Designing a nanobody against a DUF2007 domain

The target is a DUF2007 domain-containing protein from Bacteroidota, or possibly one domain of it. The site spans a helical surface, neighbouring strands and loops, and the N-terminus.

Target sequence: MEGWTCIFTTNHLHEAELIKGMLEEHQIMAITVNKQDSVYLIGEVELYVQVDEAFLAMQIINKLNRE

Starting nanobody: QVQLVESGGGLVQAGGSLRLSCAASGRTSSIYEMGWFRQAPGKEREFVAAISRSGGRTYYADSVKGRFTISRDNAKNTVYLQMNSLKPEDTAVYYCAALVVDYSRYPNRPEFYWGQGTQVTVSS

In silico complex, binder last:
Amino acid sequence: MEGWTCIFTTNHLHEAELIKGMLEEHQIMAITVNKQDSVYLIGEVELYVQVDEAFLAMQIINKLNRE
Amino acid sequence: QVQLVESGGGLVQAGGSLRLSCAASGRTSSIYEMGWFRQAPGKEREFVAAISRSGGRTYYADSVKGRFTISRDNAKNTVYLQMNSLKPEDTAVYYCAALVVDYSRYPNRPEFYWGQGTQVTVSS
Repeated sequence: MEGWTCIFTTNHLHEAELIKGMLEEHQIMAITVNKQDSVYLIGEVELYVQVDEAFLAMQIINKLNRE
Repeated sequence: QVQLVESGGGLVQAGGSLRLSCAASGRTSSIYEMGWFRQAPGKEREFVAAISRSGGRTYYADSVKGRFTISRDNAKNTVYLQMNSLKPEDTAVYYCAALVVDYSRYPNRPEFYWGQGTQVTVSS
């Protein structure tokens, strides 16, 4: 996706939705691309942000991983 | 493929000012966002400021907002950090960072490039 960058990847849709929500609280638009099979939920979920917000998004994600 | 060289660090008294520069070389046409991070001894590296490719959007950590200004000169492939009203807690190694994305490949994952850092020391 031109103008966007894949900042986070997970096998757990819930985790992607939590991170998307956190980014949106900081007014960073995030797009989830769910590549999982709809029946067995096998595959990856990718999270994209605009390239102009990637450093701030990275900082938010890294802070969350520390808890 | 991208090299970043910081300059402009030094020793300054509290309340003073410094201007950091970061010159990029190599595959500079693939650089999008640029920014500054800092790391004080015994602490984790923290975000300071970022600027969009066009220069139209800027972001700042709350701790520096109103005191620091990031700017960018694309003709020189250089990003700047104007630091005013410096405090002892601003003492750190300041790192320049650049985000590179290759849109000819999927997924479009970022590559982050870092400079070697420049020391800023703010004395009381």

None of these binders has been made or assayed; structures and outcomes alike are computed. Numbering is sequential along each chain, not by an antibody scheme. Residues belong to the binder unless marked as the target's.

In the starting model, F37, A50, A97, L99 and F112 surround target F55, while E33 hydrogen-bonds to the backbone of target A54 and F55. CDR3, the third binding loop, also reaches the target's N-terminus and strands. Each step mutates the template, the best design so far.

Step 1. What follows from Y to G at position 32 in CDR1, with Y to N at position 106 and R to Y at position 109 in CDR3? Prediction: The variant is predicted to bind much more weakly. In the template, Y32 rests on target V51, Y106 hydrogen-bonds to target K35 and E46, and R109 to target T9. The variant has no reliable pose to show which change matters.

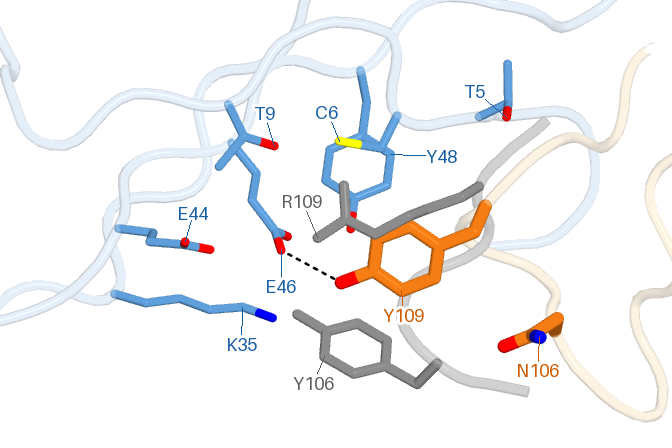
R to Y at position 109 and Y to N at position 106 near target T9, K35 and E46, with old side chains gray, new ones orange and target residues blue. The close-ups each come from a single predicted structure, whose polar contacts are dashed; the text follows the consensus of the predictions, so the two can differ.

Step 2. What about Y to L at position 32 and R to Y at position 57 in CDR2? Prediction: This pair is predicted to bind far more weakly. It replaces the ring against target V51 and the arginine hydrogen-bonded to target Q50. Where the new side chains sit is uncertain.

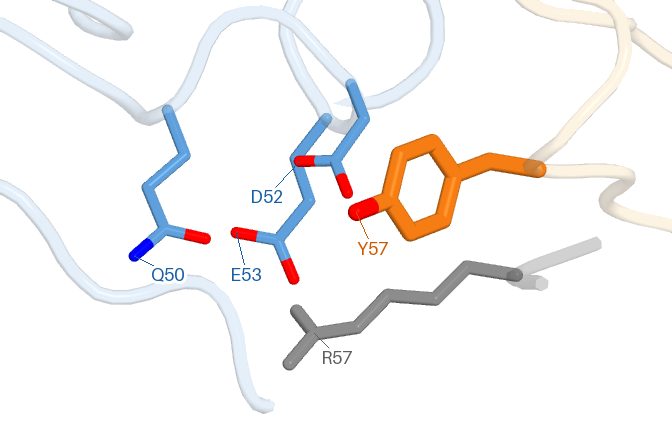
R to Y at position 57 near target Q50, D52 and E53.

Step 3. How do R to T at position 57, A to F at position 97 in CDR3 and R to Q at position 109 fare? Prediction: The design is predicted to bind more weakly. Both arginines supply hydrogen bonds in the template, and phenylalanine may crowd target F55 where A97 fits. No dependable pose separates these explanations.

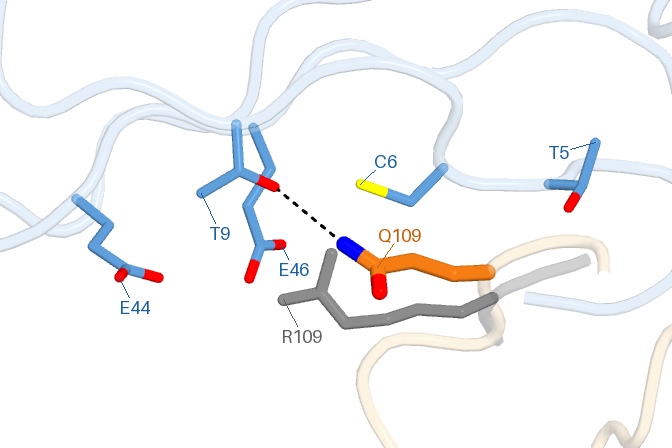
R to Q at position 109 near target C6 and T9.

Step 4. What comes of G to I at position 35 in CDR1, with Y to D at position 103 and F to W at position 112 in CDR3? Prediction: Much weaker binding is predicted, with no clear pose. Y103 lies along target M1 to W4, a surface aspartate probably cannot cover. The other mutations add bulk near target F55.

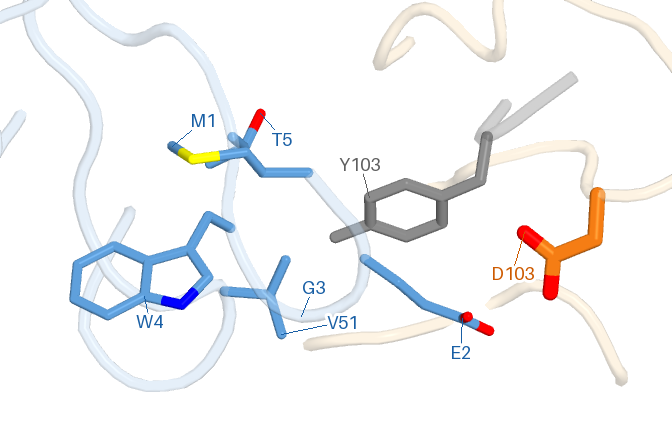
Y to D at position 103, overlaid on the template's pose, near target M1 to W4.

Step 5. What happens with R to Y at position 53 in CDR2, plus N to D at position 108 and P to V at position 110 in CDR3? Prediction: This variant is predicted to bind more weakly. R53 and P110 only graze the target, whereas N108 hydrogen-bonds to the backbone of target M1. Aspartate's side chain cannot donate that bond, a possible cause, though the new pose is uncertain.

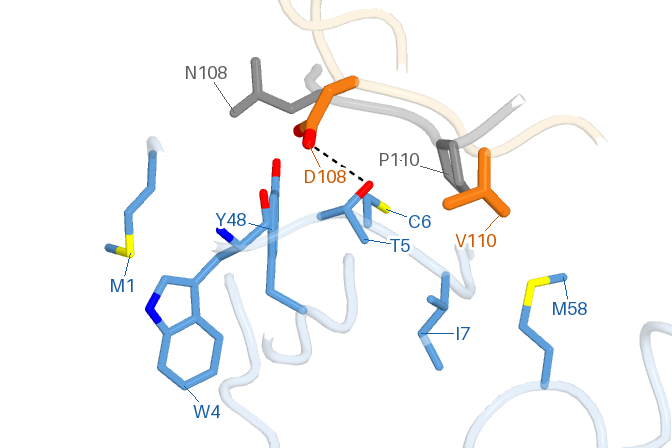
N to D at position 108 and P to V at position 110 near target M1, T5 and C6.

Step 6. What about Y to N at position 32, V to F at position 101 in CDR3 and Y to F at position 103? Prediction: The result is predicted to bind far more weakly and cannot be placed reliably. F103 lacks the hydroxyl that bonds to the backbone of target G3 and W4. The other mutations, both near target V51, may also contribute.

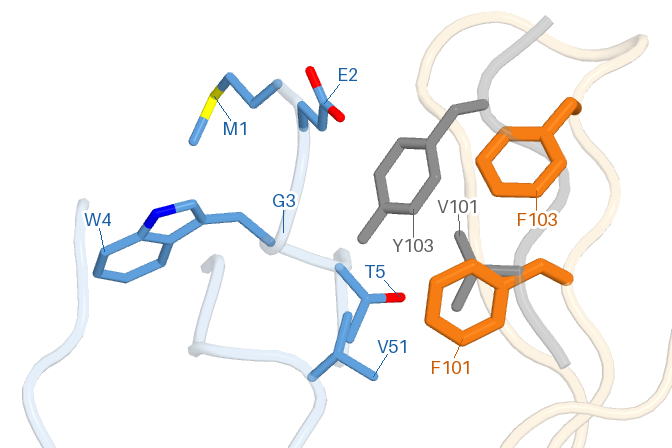
Y to F at position 103 and V to F at position 101 near target G3, W4 and V51.

Step 7. What follows from G to A at position 35, V to T at position 100 in CDR3 and R to Y at position 109? Prediction: The design is predicted to bind more tightly and becomes the template. The new methyl of A35 meets target F55, plausibly filling a small gap, although A50 loses that contact. Y109 stays against target C6, and position 100 has no steady contact either way. Y109, also present in step 1, is therefore acceptable in this combination.

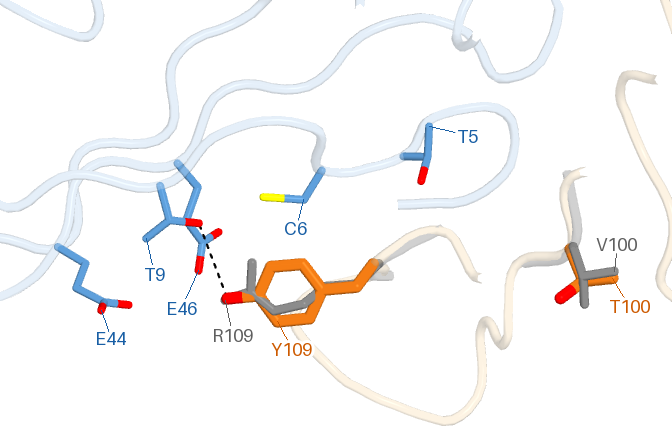
R to Y at position 109 and V to T at position 100, with target C6 and T9.

Step 8. How do G to S at position 55 in CDR2 and F to L at position 112 fare? Prediction: Tighter binding is predicted, and both mutations carry forward. L112 keeps contact with target F55 but gives up target M58, while S55 just brushes target D52. A50 regains target F55, so the smaller leucine may let the pocket settle around that ring.

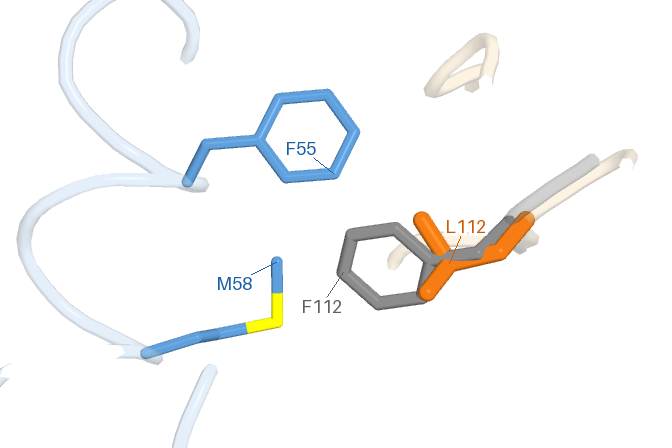
F to L at position 112 near target F55 and M58.

Step 9. What comes of Y to G at position 32, E to Q at position 33 in CDR1 and Y to T at position 103? Prediction: The variant is predicted to bind much more weakly. Q33 preserves the hydrogen bonds to target A54 and F55. However, G32 hardly reaches target V51 and T103 loses hold of the target's N-terminus, making the missing tyrosines the likelier cause.

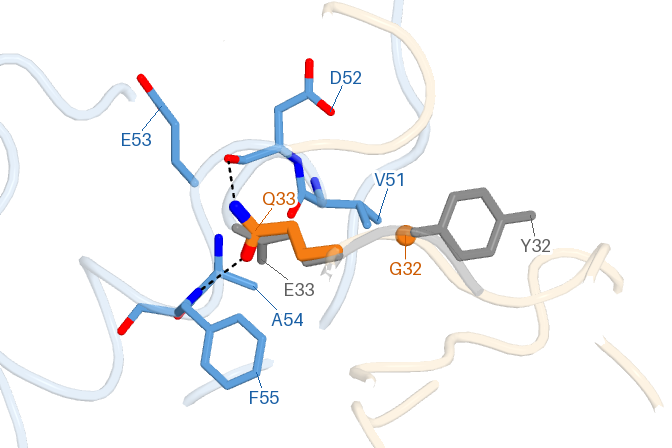
E to Q at position 33 and Y to G at position 32 near target V51 to F55.

Step 10. What about A to Y at position 50 and Y to K at position 59 in CDR2, with Y to L at position 103? Prediction: This design is predicted to bind far more weakly. K59 still meets target L56, but Y50 loses alanine's contact with target F55. L103 touches target G3 without tyrosine's hydrogen bonds or broad coverage. Either loss could matter.

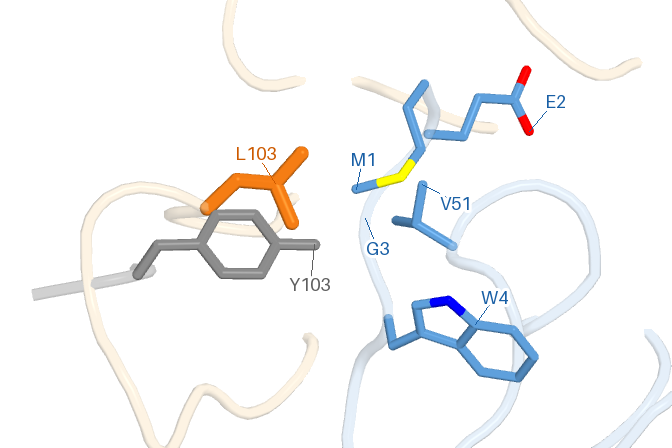
Y to L at position 103 near target M1 to W4.

Step 11. What happens with E to F at position 33, Y to S at position 59 and N to Y at position 108? Prediction: Binding is predicted to be much weaker. E33 and N108 both hydrogen-bond to the target's backbone, where bulky rings may fit poorly, and serine may fall short of target L56. No trustworthy pose confirms this.

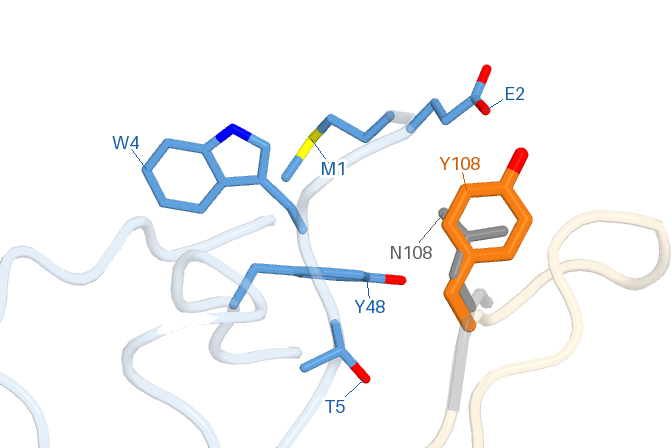
N to Y at position 108 near target M1, W4 and T5.

Step 12. What follows from Y to E at position 32, E to I at position 33 and A to D at position 97? Prediction: The nanobody is predicted to bind far more weakly, and its placement is unresolved. Isoleucine cannot make the side-chain hydrogen bonds of E33. The new acids would also face hydrophobic target V51 and F55, probably a poor setting for charge.

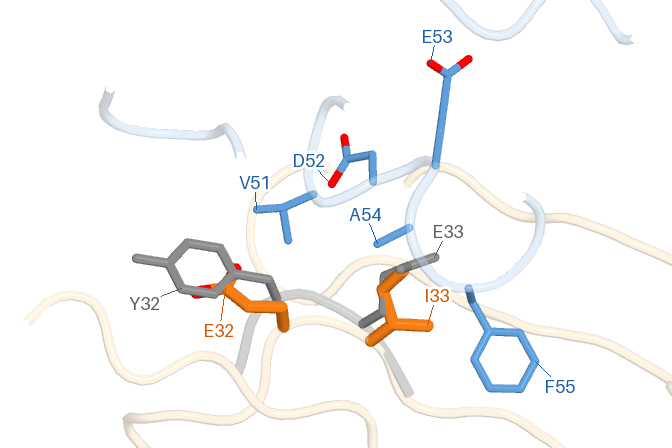
E to I at position 33 and Y to E at position 32 near target V51 to F55.

Step 13. How do R to T at position 57, R to K at position 105 in CDR3 and Y to N at position 106 fare? Prediction: The variant is predicted to bind more tightly and becomes the template. N106 hydrogen-bonds to target K35, where tyrosine was only packing. T57 gives up a salt bridge to target E53, and position 105 still has no steady contact. V101 and Y103 now meet target V51, and F37 meets target L64. These gains may outweigh the lost bridge and other lost polar contacts.

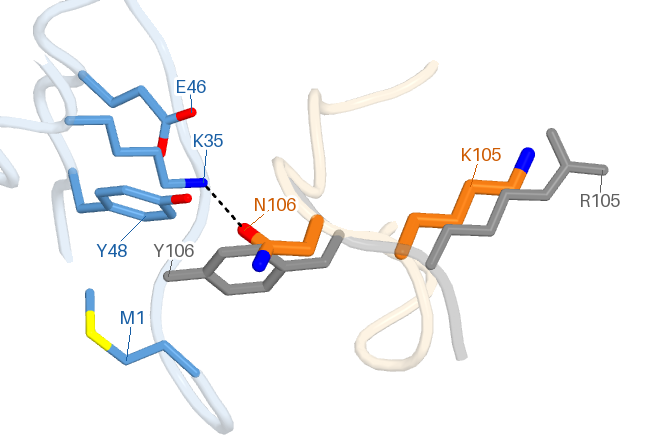
Y to N at position 106 and R to K at position 105, with target K35, E46 and Y48.

Step 14. What about A to Y at position 35 and L to I at position 99 in CDR3? Prediction: This pair is predicted to bind much more weakly, without a reliable pose. Both template residues press against target F55. Tyrosine may overfill the space, and isoleucine's branch near the backbone may spoil the fit.

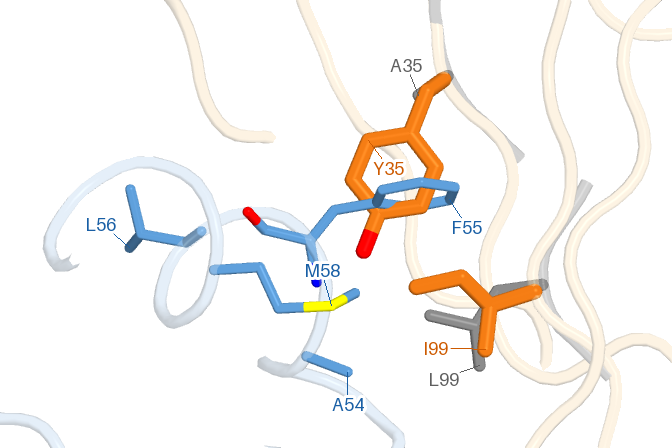
L to I at position 99 and A to Y at position 35, overlaid on the template's pose, near target A54 and F55.

Step 15. What comes of E to R at position 33, V to N at position 101 and Y to L at position 103? Prediction: Far weaker binding is predicted. All three template residues touch target V51, and E33 and Y103 also bond to the target's backbone. Reversing a charge, adding polarity and removing a hydroxyl could each hurt, but the new contacts are unknown.

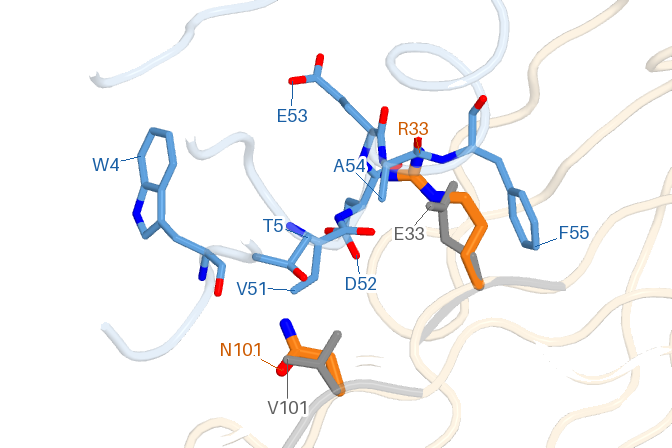
E to R at position 33 and V to N at position 101, overlaid on the template's pose, near target T5, V51 and F55.

Step 16. What happens with S to N at position 52 in CDR2 and A to F at position 97? Prediction: The design is predicted to bind much more weakly. S52 hydrogen-bonds to target D52, and A97 abuts target F55. Both replacements are larger, suggesting crowding, although no firm pose shows it.

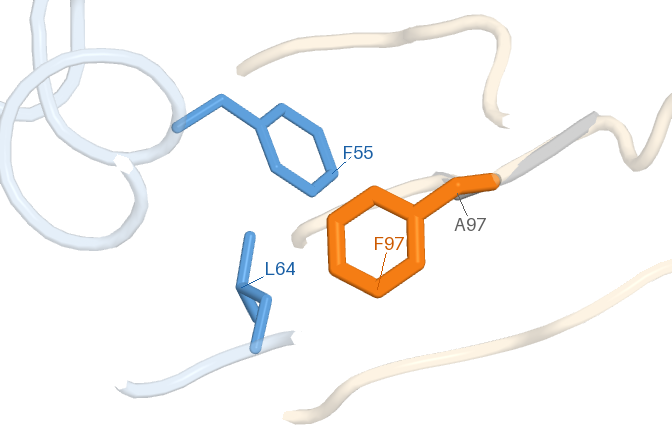
A to F at position 97, overlaid on the template's pose, near target F55 and L64.

Step 17. How do S to G at position 52 and A to K at position 98 in CDR3 fare? Prediction: This variant is predicted to bind far more weakly. Glycine loses serine's hydrogen bond to target D52, while position 98 only skims target F55 before and after. Y32 and Y103 also slip off target V51, so either mutation may disturb the loops.

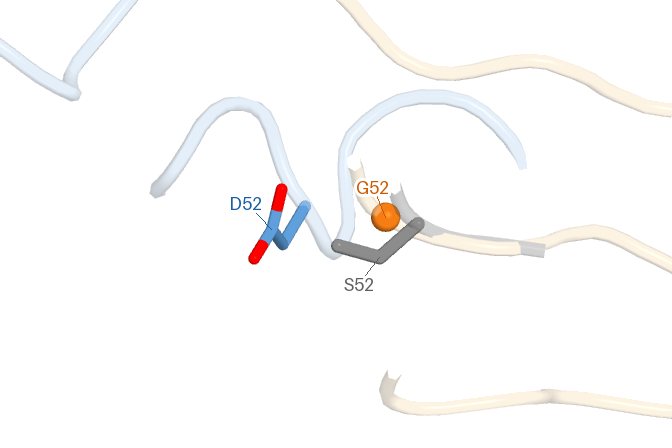
S to G at position 52 near target D52.

Step 18. What follows from V to L at position 101 and L to M at position 112? Prediction: Though both mutations are conservative, the design is predicted to bind much more weakly. V101 fits against target T5 and V51, and L112 against target F55 and L64. Shape may matter here, but with the new pose unresolved, the contacts do not explain so large a drop.

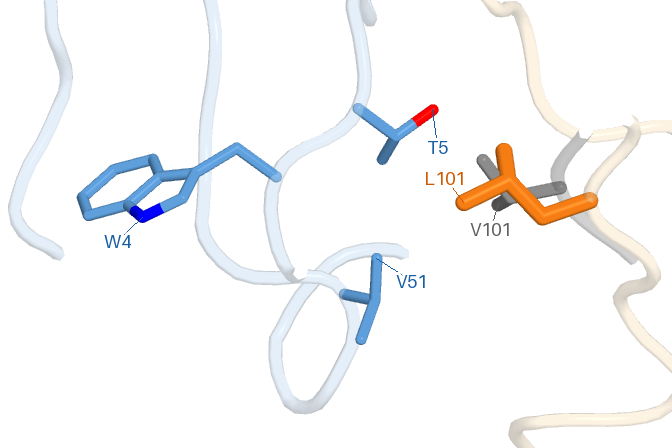
V to L at position 101 near target W4, T5 and V51.

Step 19. What about Y to L at position 59 and N to Q at position 108? Prediction: The pair is predicted to bind far more weakly. L59 scarcely reaches target L56, on which tyrosine rests. Q108 keeps its main-chain hydrogen bonds but loses the side-chain bonds to the backbone of target W4 and C6, perhaps because its amide extends too far.

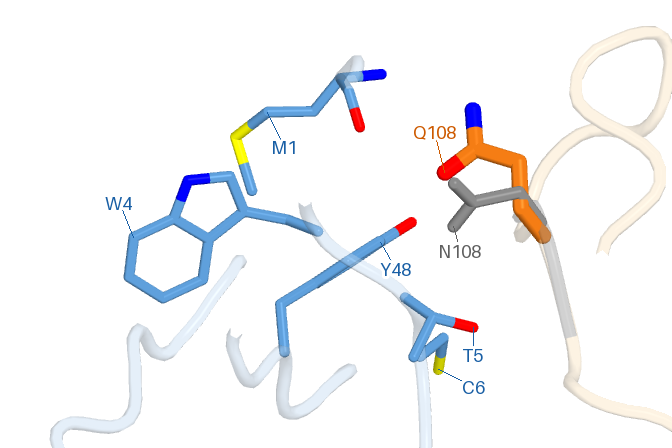
N to Q at position 108 near target W4, T5 and C6.

The best design is the template from step 13, predicted to bind much more tightly than the start, with a confidently modelled interface. It carries A35, S55, T57, T100, K105, N106, Y109 and L112. These arrive in groups, so none earns the credit alone.

Final sequence: QVQLVESGGGLVQAGGSLRLSCAASGRTSSIYEMAWFRQAPGKEREFVAAISRSSGTTYYADSVKGRFTISRDNAKNTVYLQMNSLKPEDTAVYYCAALTVDYSKNPNYPELYWGQGTQVTVSS

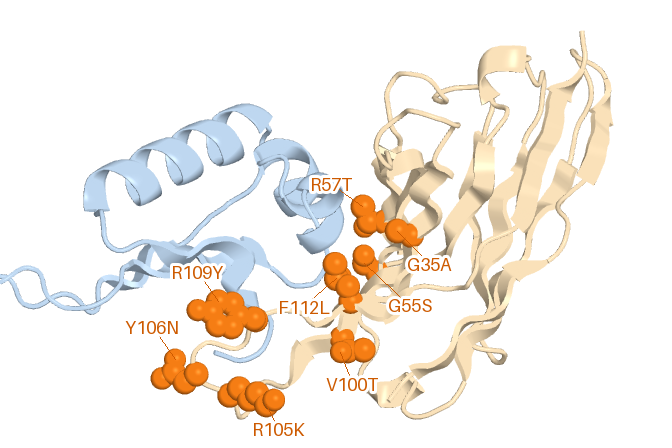
The final complex, with the target pale blue, the binder pale orange and side chains that differ from the start as orange spheres.

The predictions favor a snug hydrophobic pocket around target F55, with small alanines at positions 35, 50 and 97 alongside F37, L99 and L112. At its rim, they favor hydrogen-bonding side chains: E33 for the backbone of target A54 and F55, and S52 for target D52. The rings of Y32 and Y59 cover target V51 and L56, respectively.

Along the target's N-terminus and strands, they favor compact V101, the ring and hydroxyl of Y103, and the short amide of N108 bonded to the target's backbone. N106 offers a polar partner to target K35, while Y109 lies on target C6 and hydrogen-bonds to target T9.

Judging from combined mutations, the predictions disfavor bulk or charge at the pocket's alanines, hydrophobic or positive residues at position 33, and replacement of Y32, S52, Y59, Y103 or N108. Even similar side chains at positions 99, 101 and 112 call for caution.